# Side-chain changes in a nanobody designed against Peroxiredoxin-1

The target was Peroxiredoxin-1: MSSGNAKIGHPAPNFKATAVMPDGQFKDISLSDYKGKYVVFFFYPLDFTFVCPTEIIAFSDRAEEFKKINCQVIGASVDSHFCHLAWINTPKKQGGLGPMNIPLVSDPKRTIAQDYGVLKADEGISFRGLFIIDDKGILRQITVNDLPVGRSVDETGSDTIKPDVQKSKEYFSKQK

The starting nanobody, numbered sequentially along its chain: EVQLVESGGGLVQAGGSLRLSCVASGIPVGNALMAWYRQPPGNERDWVATILFELTAYADSVKGRFTVSRDNAKNTLYLQMNSLEPEDTATYYCWDFANNIWGQGTLVTVSS

This is the structural model for those sequences.
């Protein structure tokens, strides 16, 4: 188990980080900015991988429904906010996210992933993790999944998307 | 493995009531962010209601008539539907946010 401070029933680790906002602007946000709301804070391993886009898109498509229960959804990965923006500006047909209705937080120092206990130290990326934080900032639920496979459940309930992890890793590696 | 199974649909007269059930396995319903959607014939899925702990929210078209709830001991999500209208005719689905998993649906038909 990686070290971290995310414990159910305790204050969730605070952070301050640059995010790409739904309007496309970069903004520094903190978890504490969202006191008074429930927060669904989820980690995905890397931008531009097949593993995450269907789930992230589904979360974004439901953002208005979450607002009705006073809940903010926020995504995070280790990639820079410039990489997030590039992914958002890439059409879905080309492996992009398209426009997002939720903020995407950049964690290039891996400190947020480490504080939340989802950093894979040997690879420098996060597990897929989802954290539900209440309106007082208290962590209420943790879901962590080590599988790097995103599932797309179409109307028939079958997987329809195959990963192109190698091409994405080559692109990401060249930007370091 | 997460599975969701809806039941309780059927034919009902306008003004009547039904209670739908969604039995979950592989997740604890009490901690999950879950929702009900419906798909009218020939149309896209529409959001109906969401539940997260004590928080609930409803589409404007069902407010005051529908209530979402759960029974953690039975690991079951419910949708109580009152004062049903023919426009409520649809296949109703439950949905688990964290895993992006849908049930197979249960058909509700409201006759006038």
């Amino acid at each position: 188990m990686s070290s971290g401070n995310a414990k159910i029933g305790h204050p969730a680790p605070n952070f301050k980080a640059t995010a790409v906002m739904p309007d496309g602007q970069f903004k520094d946000i903190s978890l504490s900015d969202y006191k008074g709301k429930y927060v669904v804070f989820f980690f995905y391993p890397l931008d531009f991988t097949f593993v995450c886009p269907t789930e992230i898109i589904a979360f974004s498509d439901r953002a208005e429904e979450f607002k009705k229960i006073n809940c903010q959804v926020i995504g995070a990965s280790v990639d820079s906010h410039f990489c997030h923006l590039a992914w958002i500006n890439t059409p879905k047909k080309q492996g992009g996210l398209g426009p997002m209705n939720i903020p995407l937080v950049s964690d290039p120092k891996r400190t947020i992933a480490q504080d939340y206990g989802v950093l894979k130290a040997d690879e420098g990326i996060s597990f897929r993790g989802l954290f539900i934080i209440d309106d007082k900032g208290i962590l209420r639920q943790i879901t962590v999944n080590d599988l790097p496979v995103g599932r797309s459940v179409d109307e028939t309930g079958s997987d329809t998307i195959k990963p192109d992890v190698q091409k994405s890793k080559e692109y990401f590696s060249k930007q370091k | 493995e997460v599975q969701l199974v809806e039941s309780g649909g059927g034919l009902v007269q306008a003004g009547g009531s039904l209670r739908l059930s969604c039995v979950a396995s592989g997740i604890p319903v009490g901690n999950a962010l879950m929702a009900w959607y419906r798909q009218p014939p020939g149309n896209e899925r529409d959001w109906v209601a969401t539940i997260l702990f004590e928080l609930t929210a409803y589409a404007d078209s069902v407010k005051g008539r529908f209530t979402v709830s759960r029974d953690n001991a039975k690991n079951t999500l419910y949708l109580q539907m009152n004062s049903l209208e023919p426009e409520d005719t649809a296949t109703y689905y439950c949905w688990d946010f964290a895993n992006n998993i849908w049930g197979q649906g249960t058909l509700v038909t409201v006759s006038s």

All structures and binding outcomes here came from computer predictions, not measurements.

1. The first design combined p.Leu55Arg and p.Ala98Ser and was a better predicted binder, becoming the current lead. In CDR2, Arg55 kept leucine's packing against target Tyr38 and Ile69, while adding a salt bridge to target Asp135 and hydrogen bonds to the target backbone at Ile69 and Asn70. In CDR3, Ser98 exchanged alanine's contact with target Leu130 for hydrogen bonds to target Gln141 and, through the backbone, Arg128. The nanobody also shifted, pairing its Asp60 with target Lys68, so several changes could have contributed.

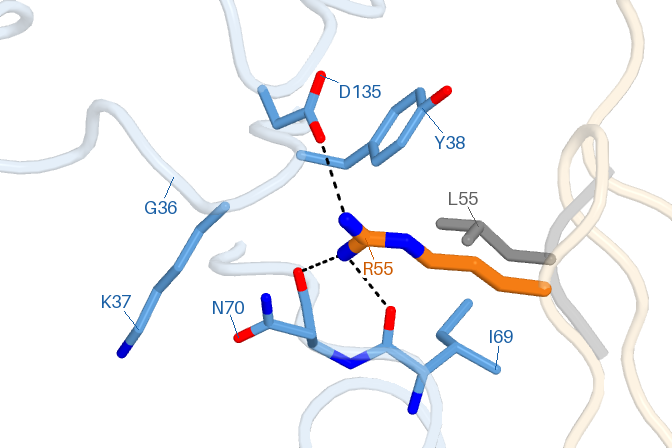
The p.Leu55Arg substitution, with the old side chain gray, the new one orange, and target residues including Tyr38, Ile69, Asn70 and Asp135 blue. Each close-up shows one of several predicted models, with close polar atoms joined by dashes; some don't hold up in repeat predictions, and the text doesn't count them.

2. With p.Tyr58Asp and p.Trp95Asp, predicted affinity was much higher, and both were carried forward. Trp95 in CDR3 had rested against target Arg62, whereas aspartate met that positive charge with a salt bridge. Binder position 58 only grazed target Lys68 before and after, making the new charge pair the likelier explanation, although neither substitution was tried alone.

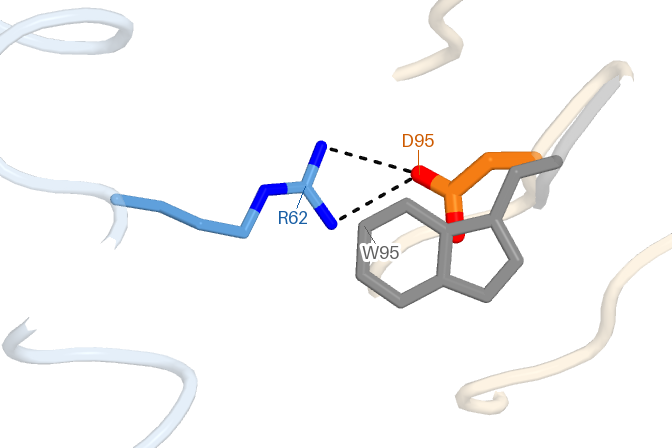
The p.Trp95Asp substitution beside target Arg62.

3. Adding p.Ile27Glu, p.Ala57Gln and p.Asn99Tyr made the nanobody far less likely to bind, by the model, and the current lead stayed. No reliable bound arrangement emerged. Binder Ile27 and Asn99 had contributed little or no contact, but Ala57 had sat against target Lys68, where a longer glutamine may have been hard to accommodate.

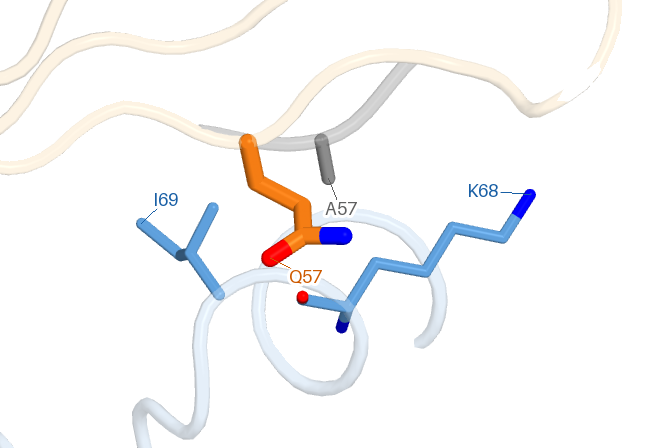
The p.Ala57Gln substitution near target Lys68 and Ile69.

4. The combination of p.Thr50Glu, p.Ser98Ile and p.Asn99Pro was computed to be strongly unfavorable and was dropped. The model could not place this design with confidence. Binder Thr50 had hydrogen-bonded to target Glu65, so glutamate probably brought two negative charges together. Isoleucine also lacked the hydroxyl that Ser98 offered target Gln141, and proline may have constrained CDR3.

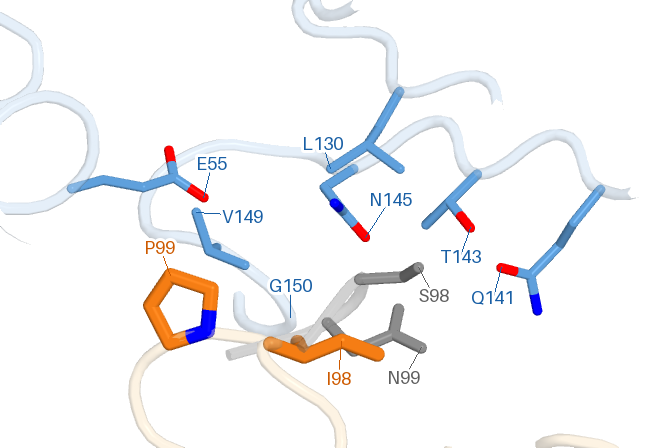
The p.Ser98Ile and p.Asn99Pro substitutions, overlaid on the earlier pose near target Leu130, Gln141 and Thr143.

5. A design carrying p.Ala32Ser and p.Asp95Trp was a poorer predicted binder than the current lead. Restoring tryptophan replaced the salt bridge to target Arg62 with packing, and the nanobody moved. Position 32 in CDR1 stayed marginal to the interface, just brushing target Gln141. This supported the idea that Arg62 was better served by an opposite charge than by an aromatic surface.

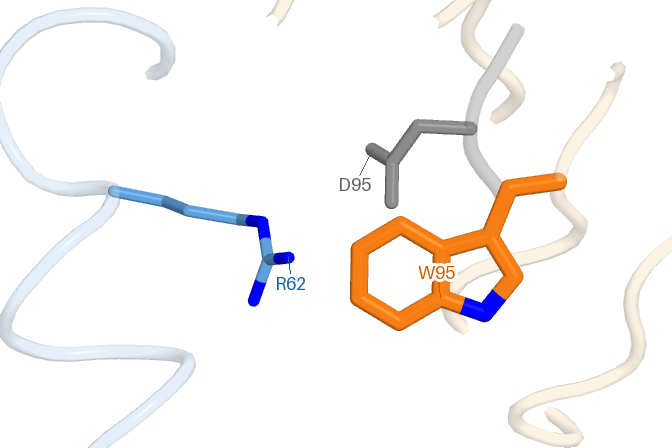
The p.Asp95Trp substitution beside target Arg62.

6. Two reversions, p.Arg55Leu and p.Asp58Tyr, were together expected to reduce affinity and were not kept. Leu55 still lay against target Tyr38 and Ile69, but could form neither the salt bridge to target Asp135 nor arginine's hydrogen bonds. Binder Glu54 also lost its hydrogen bond to target Tyr38. With position 58 still peripheral, the missing polar contacts seemed the more plausible cause.

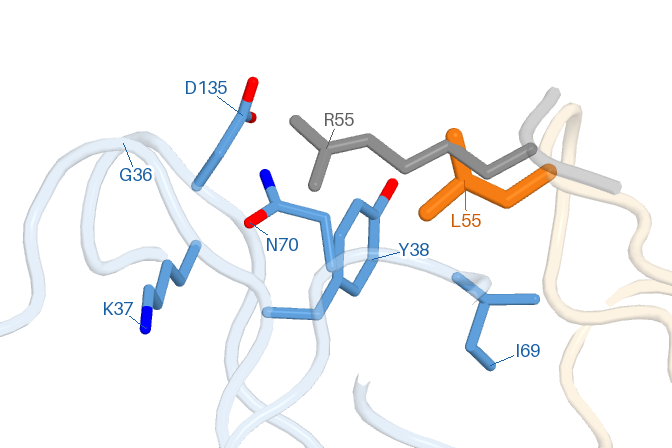
The p.Arg55Leu substitution among target Tyr38, Ile69, Asn70 and Asp135.

7. Predicted affinity was far lower after p.Phe97Asp, p.Asn99Gln and p.Asn100His, which left the current lead in place. No convincing complex was found. The binder's two asparagines had hardly reached the target, but Phe97 had covered a hydrophobic patch formed by target Val40, Phe59, Phe66 and Leu130. Burying aspartate there would probably strip water from its charge with little compensation.

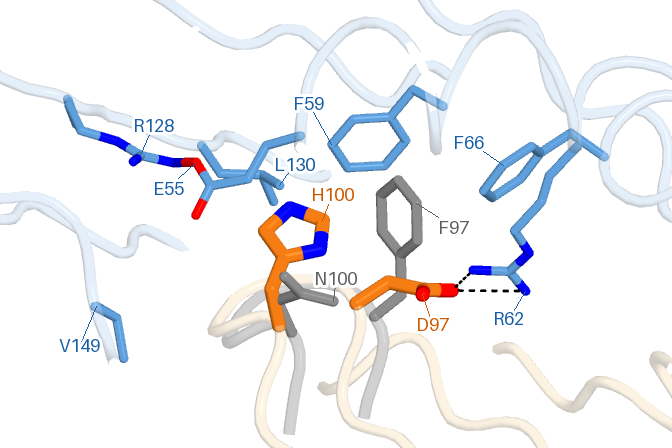
The p.Phe97Asp and p.Asn100His substitutions near target Glu55, Phe59, Phe66 and Leu130.

8. Pairing p.Phe97Leu with p.Ser98Tyr gave a poorer predicted binder, which was set aside. In a shifted pose, Leu97 touched target Arg62 and Phe66 but no longer Val40, Phe59 or Leu130. Tyr98 lost serine's hydrogen bond to target Gln141, instead lying against target Phe59, Leu130 and Thr143 and hydrogen-bonding to Asn145. The bulky tyrosine may have displaced its neighbor from part of the hydrophobic patch.

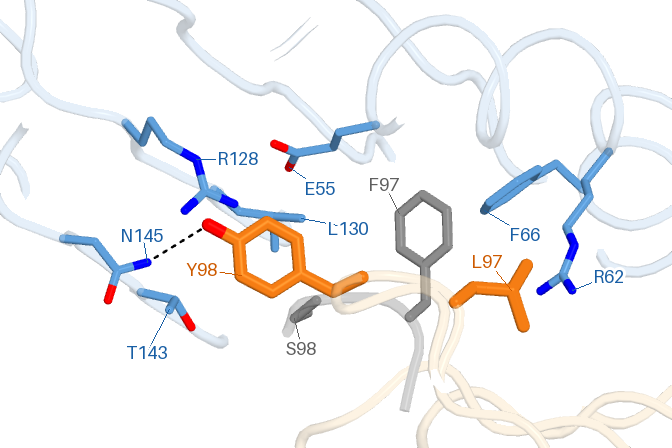
The p.Ser98Tyr and p.Phe97Leu substitutions with target Arg62, Phe66, Leu130, Thr143 and Asn145.

9. The substitutions p.Arg55Lys and p.Phe97Tyr were computed to be unfavorable together, so the current lead held. Lys55 preserved the positive charge and packing, yet lost the links to target Asp135 and the target backbone, perhaps because these needed arginine's broader array of hydrogen-bond donors. Tyr97 hydrogen-bonded to target Glu65 but gave up target Val40 and Leu130, suggesting that its hydroxyl drew the ring toward more polar surroundings.

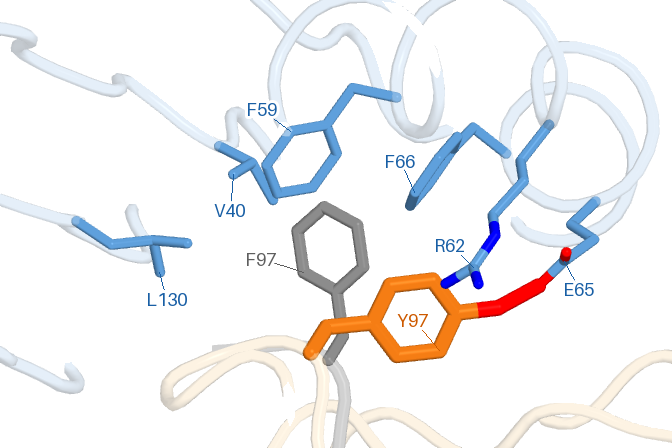
The p.Phe97Tyr substitution with target Val40, Phe59, Arg62, Glu65, Phe66 and Leu130.

10. With p.Leu33Phe, p.Thr56Ile and p.Phe97Leu, the nanobody was more likely to bind, by the model, and became the current lead. In CDR1, Leu33 had reached only target Phe66, while the larger phenylalanine also met target Val40 and Ile132. This time, beside Ser98, Leu97 retained all of Phe97's hydrophobic partners. Position 56 still only skimmed target Ile69. Fuller coverage of the nonpolar surface plausibly outweighed a lost hydrogen bond between binder Trp47 and target Glu65, though no substitution was isolated.

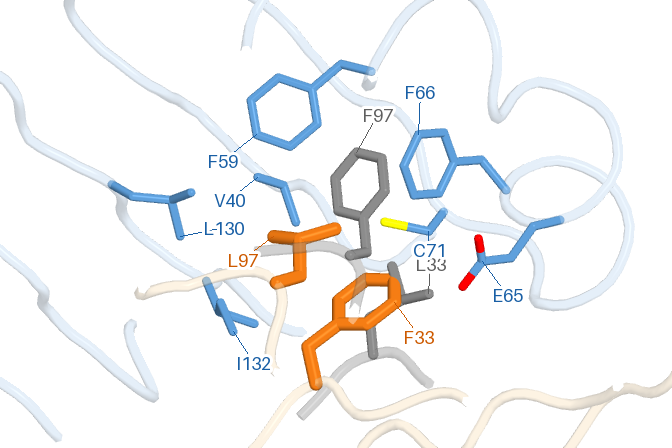
The p.Phe97Leu and p.Leu33Phe substitutions against target Val40, Phe59, Phe66, Leu130 and Ile132.

11. Introducing p.Thr50Ile and p.Arg55Ile was expected to reduce affinity sharply, and neither was retained. Ile50 still touched target Glu65 but had no hydroxyl to bond with it. Of arginine's whole network, Ile55 kept only the contact with target Tyr38. The nanobody repositioned, gaining some contacts but losing packing made by its Tyr37, Trp47 and Leu52. Nonpolar side chains apparently could not replace these polar anchors.

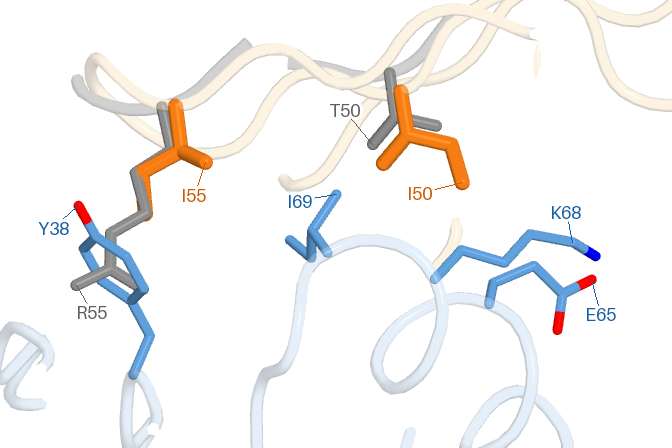
The p.Arg55Ile and p.Thr50Ile substitutions near target Tyr38, Glu65, Lys68 and Ile69, with the old binder overlaid on the new pose.

12. For p.Asn99Ser with p.Ile101Val, predicted affinity was lower, and the current lead remained. Asn99 had only brushed target Thr143, and neither Ile101 nor the replacements made steady contact, so direct interactions did not explain the result. The effect may have been indirect: binder Leu52 lost target Ile132 and binder Ser98 lost its backbone hydrogen bond to target Arg128, although binder Phe33 gained target Cys71.

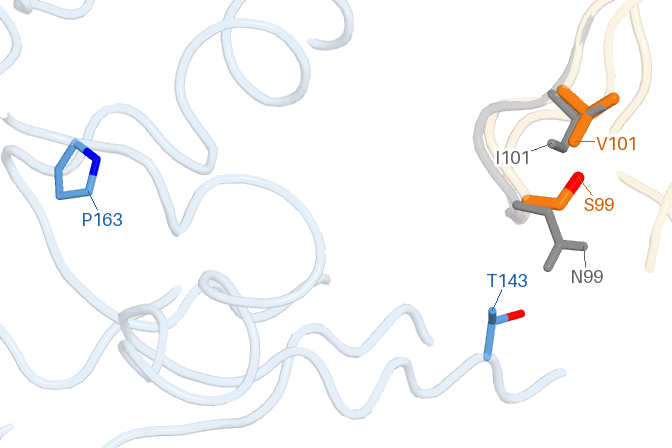
The p.Asn99Ser and p.Ile101Val substitutions with target Thr143 and Pro163.

13. The design with p.Phe33Ser and p.Asp95Gln was a much poorer predicted binder and was discarded. It had no dependable modelled pose. Serine was presumably too small and polar to cover target Val40, Phe66 and Ile132 as Phe33 had, while neutral glutamine could not reproduce Asp95's salt bridge to target Arg62.

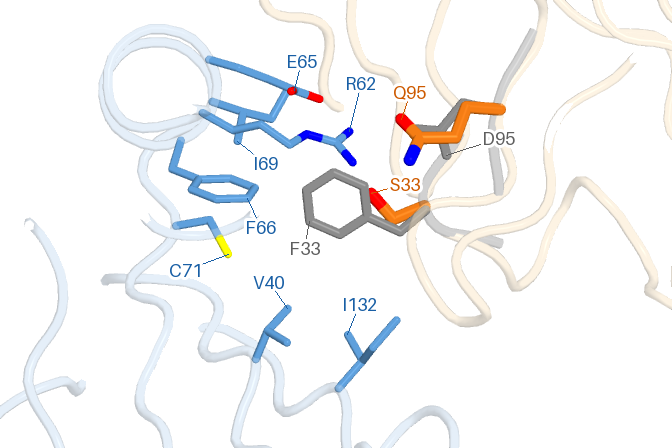
The p.Phe33Ser and p.Asp95Gln substitutions, overlaid on the earlier pose near target Val40, Arg62, Phe66 and Ile132.

14. Together, p.Thr50Gln and p.Arg55Gln left the nanobody far less likely than the current lead to bind, by the model. Its placement on the target became uncertain. Glutamine can form hydrogen bonds, but it may have been too long for threonine's place beside target Glu65 and Ile69, and it lacked arginine's charge for target Asp135. Polarity alone seemed insufficient.

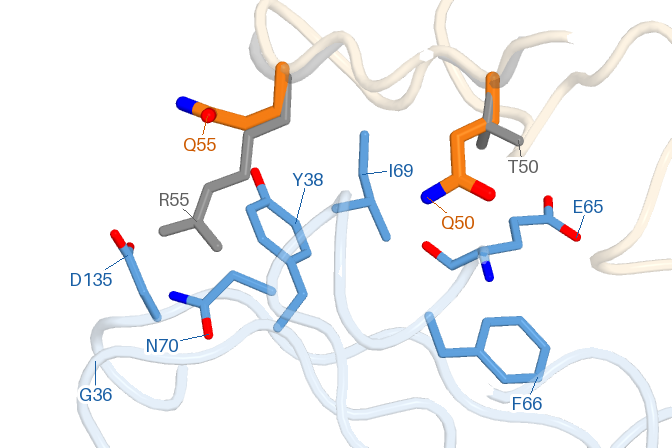
The p.Arg55Gln and p.Thr50Gln substitutions, overlaid on the earlier pose near target Tyr38, Glu65, Ile69 and Asp135.

15. Three CDR2 substitutions, p.Leu52Tyr, p.Arg55Ala and p.Ala57Ser, were computed to be highly unfavorable as a set and were not adopted. The model offered no trustworthy complex. Leu52 had nestled among target Tyr38, Ile69, Cys71 and Ile132, where tyrosine may not have fitted. Alanine removed the group behind Arg55's polar contacts, and Ser57 added a hydroxyl where a methyl had met target Lys68 and Ile69.

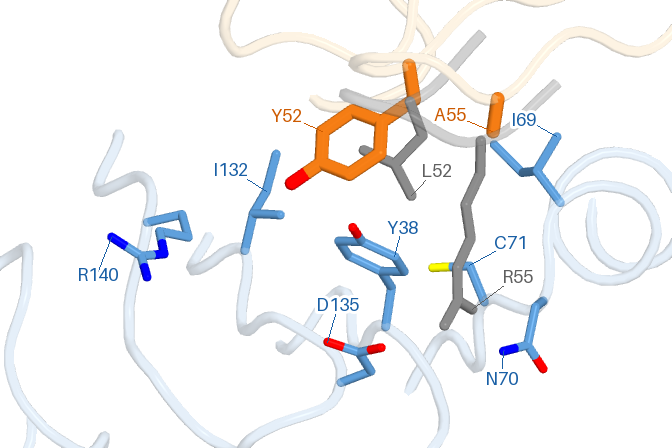
The p.Leu52Tyr and p.Arg55Ala substitutions with target Tyr38, Ile69, Cys71, Ile132 and Asp135.

16. After p.Phe33Tyr and p.Phe53Trp, predicted affinity was much lower than for the current lead. No bound pose could be assigned reliably. Tyr33 would have brought a hydroxyl to nonpolar target Val40, Phe66 and Ile132, while Trp53 may have crowded the site where phenylalanine met target Tyr38 and Arg140. Either could have been responsible.

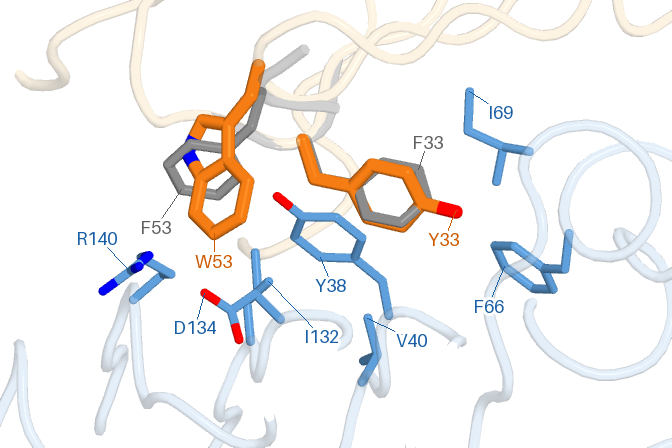
The p.Phe33Tyr and p.Phe53Trp substitutions, overlaid on the earlier pose near target Tyr38, Val40, Phe66, Ile132 and Arg140.

Design 10 was the best overall and a far better predicted binder than the start. It carried p.Leu33Phe, p.Leu55Arg, p.Thr56Ile, p.Tyr58Asp, p.Trp95Asp, p.Phe97Leu and p.Ala98Ser.

Its sequence was: EVQLVESGGGLVQAGGSLRLSCVASGIPVGNAFMAWYRQPPGNERDWVATILFERIADADSVKGRFTVSRDNAKNTLYLQMNSLEPEDTATYYCDDLSNNIWGQGTLVTVSS

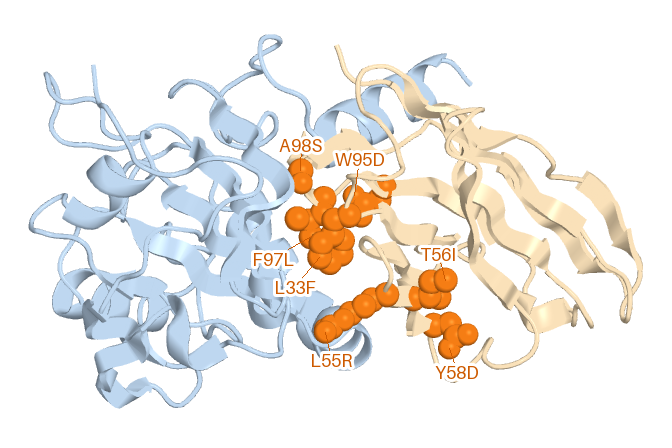
The final complex, with the target pale blue, the binder pale orange, and side chains that differ from the start as orange spheres.

The predictions favored a binder that covered the target's hydrophobic surface around Val40, Phe66, Leu130 and Ile132 with nonpolar side chains: phenylalanine at 33, leucine at 52, and leucine or phenylalanine at 97. Binder Phe53 extended the packing to target Tyr38, while framework Tyr37 and Trp47 lay along the target helix bearing Glu65.

Around that core, they favored matched polar partners: binder Arg55 for target Asp135 and the nearby backbone, Asp95 for target Arg62, Thr50 for target Glu65, and Ser98 for target Gln141. They disfavored designs that put charge or hydroxyls into the hydrophobic core, enlarged binder positions 50 or 98, or replaced Arg55 or Asp95. Because substitutions always came in groups, each of these preferences remained an inference.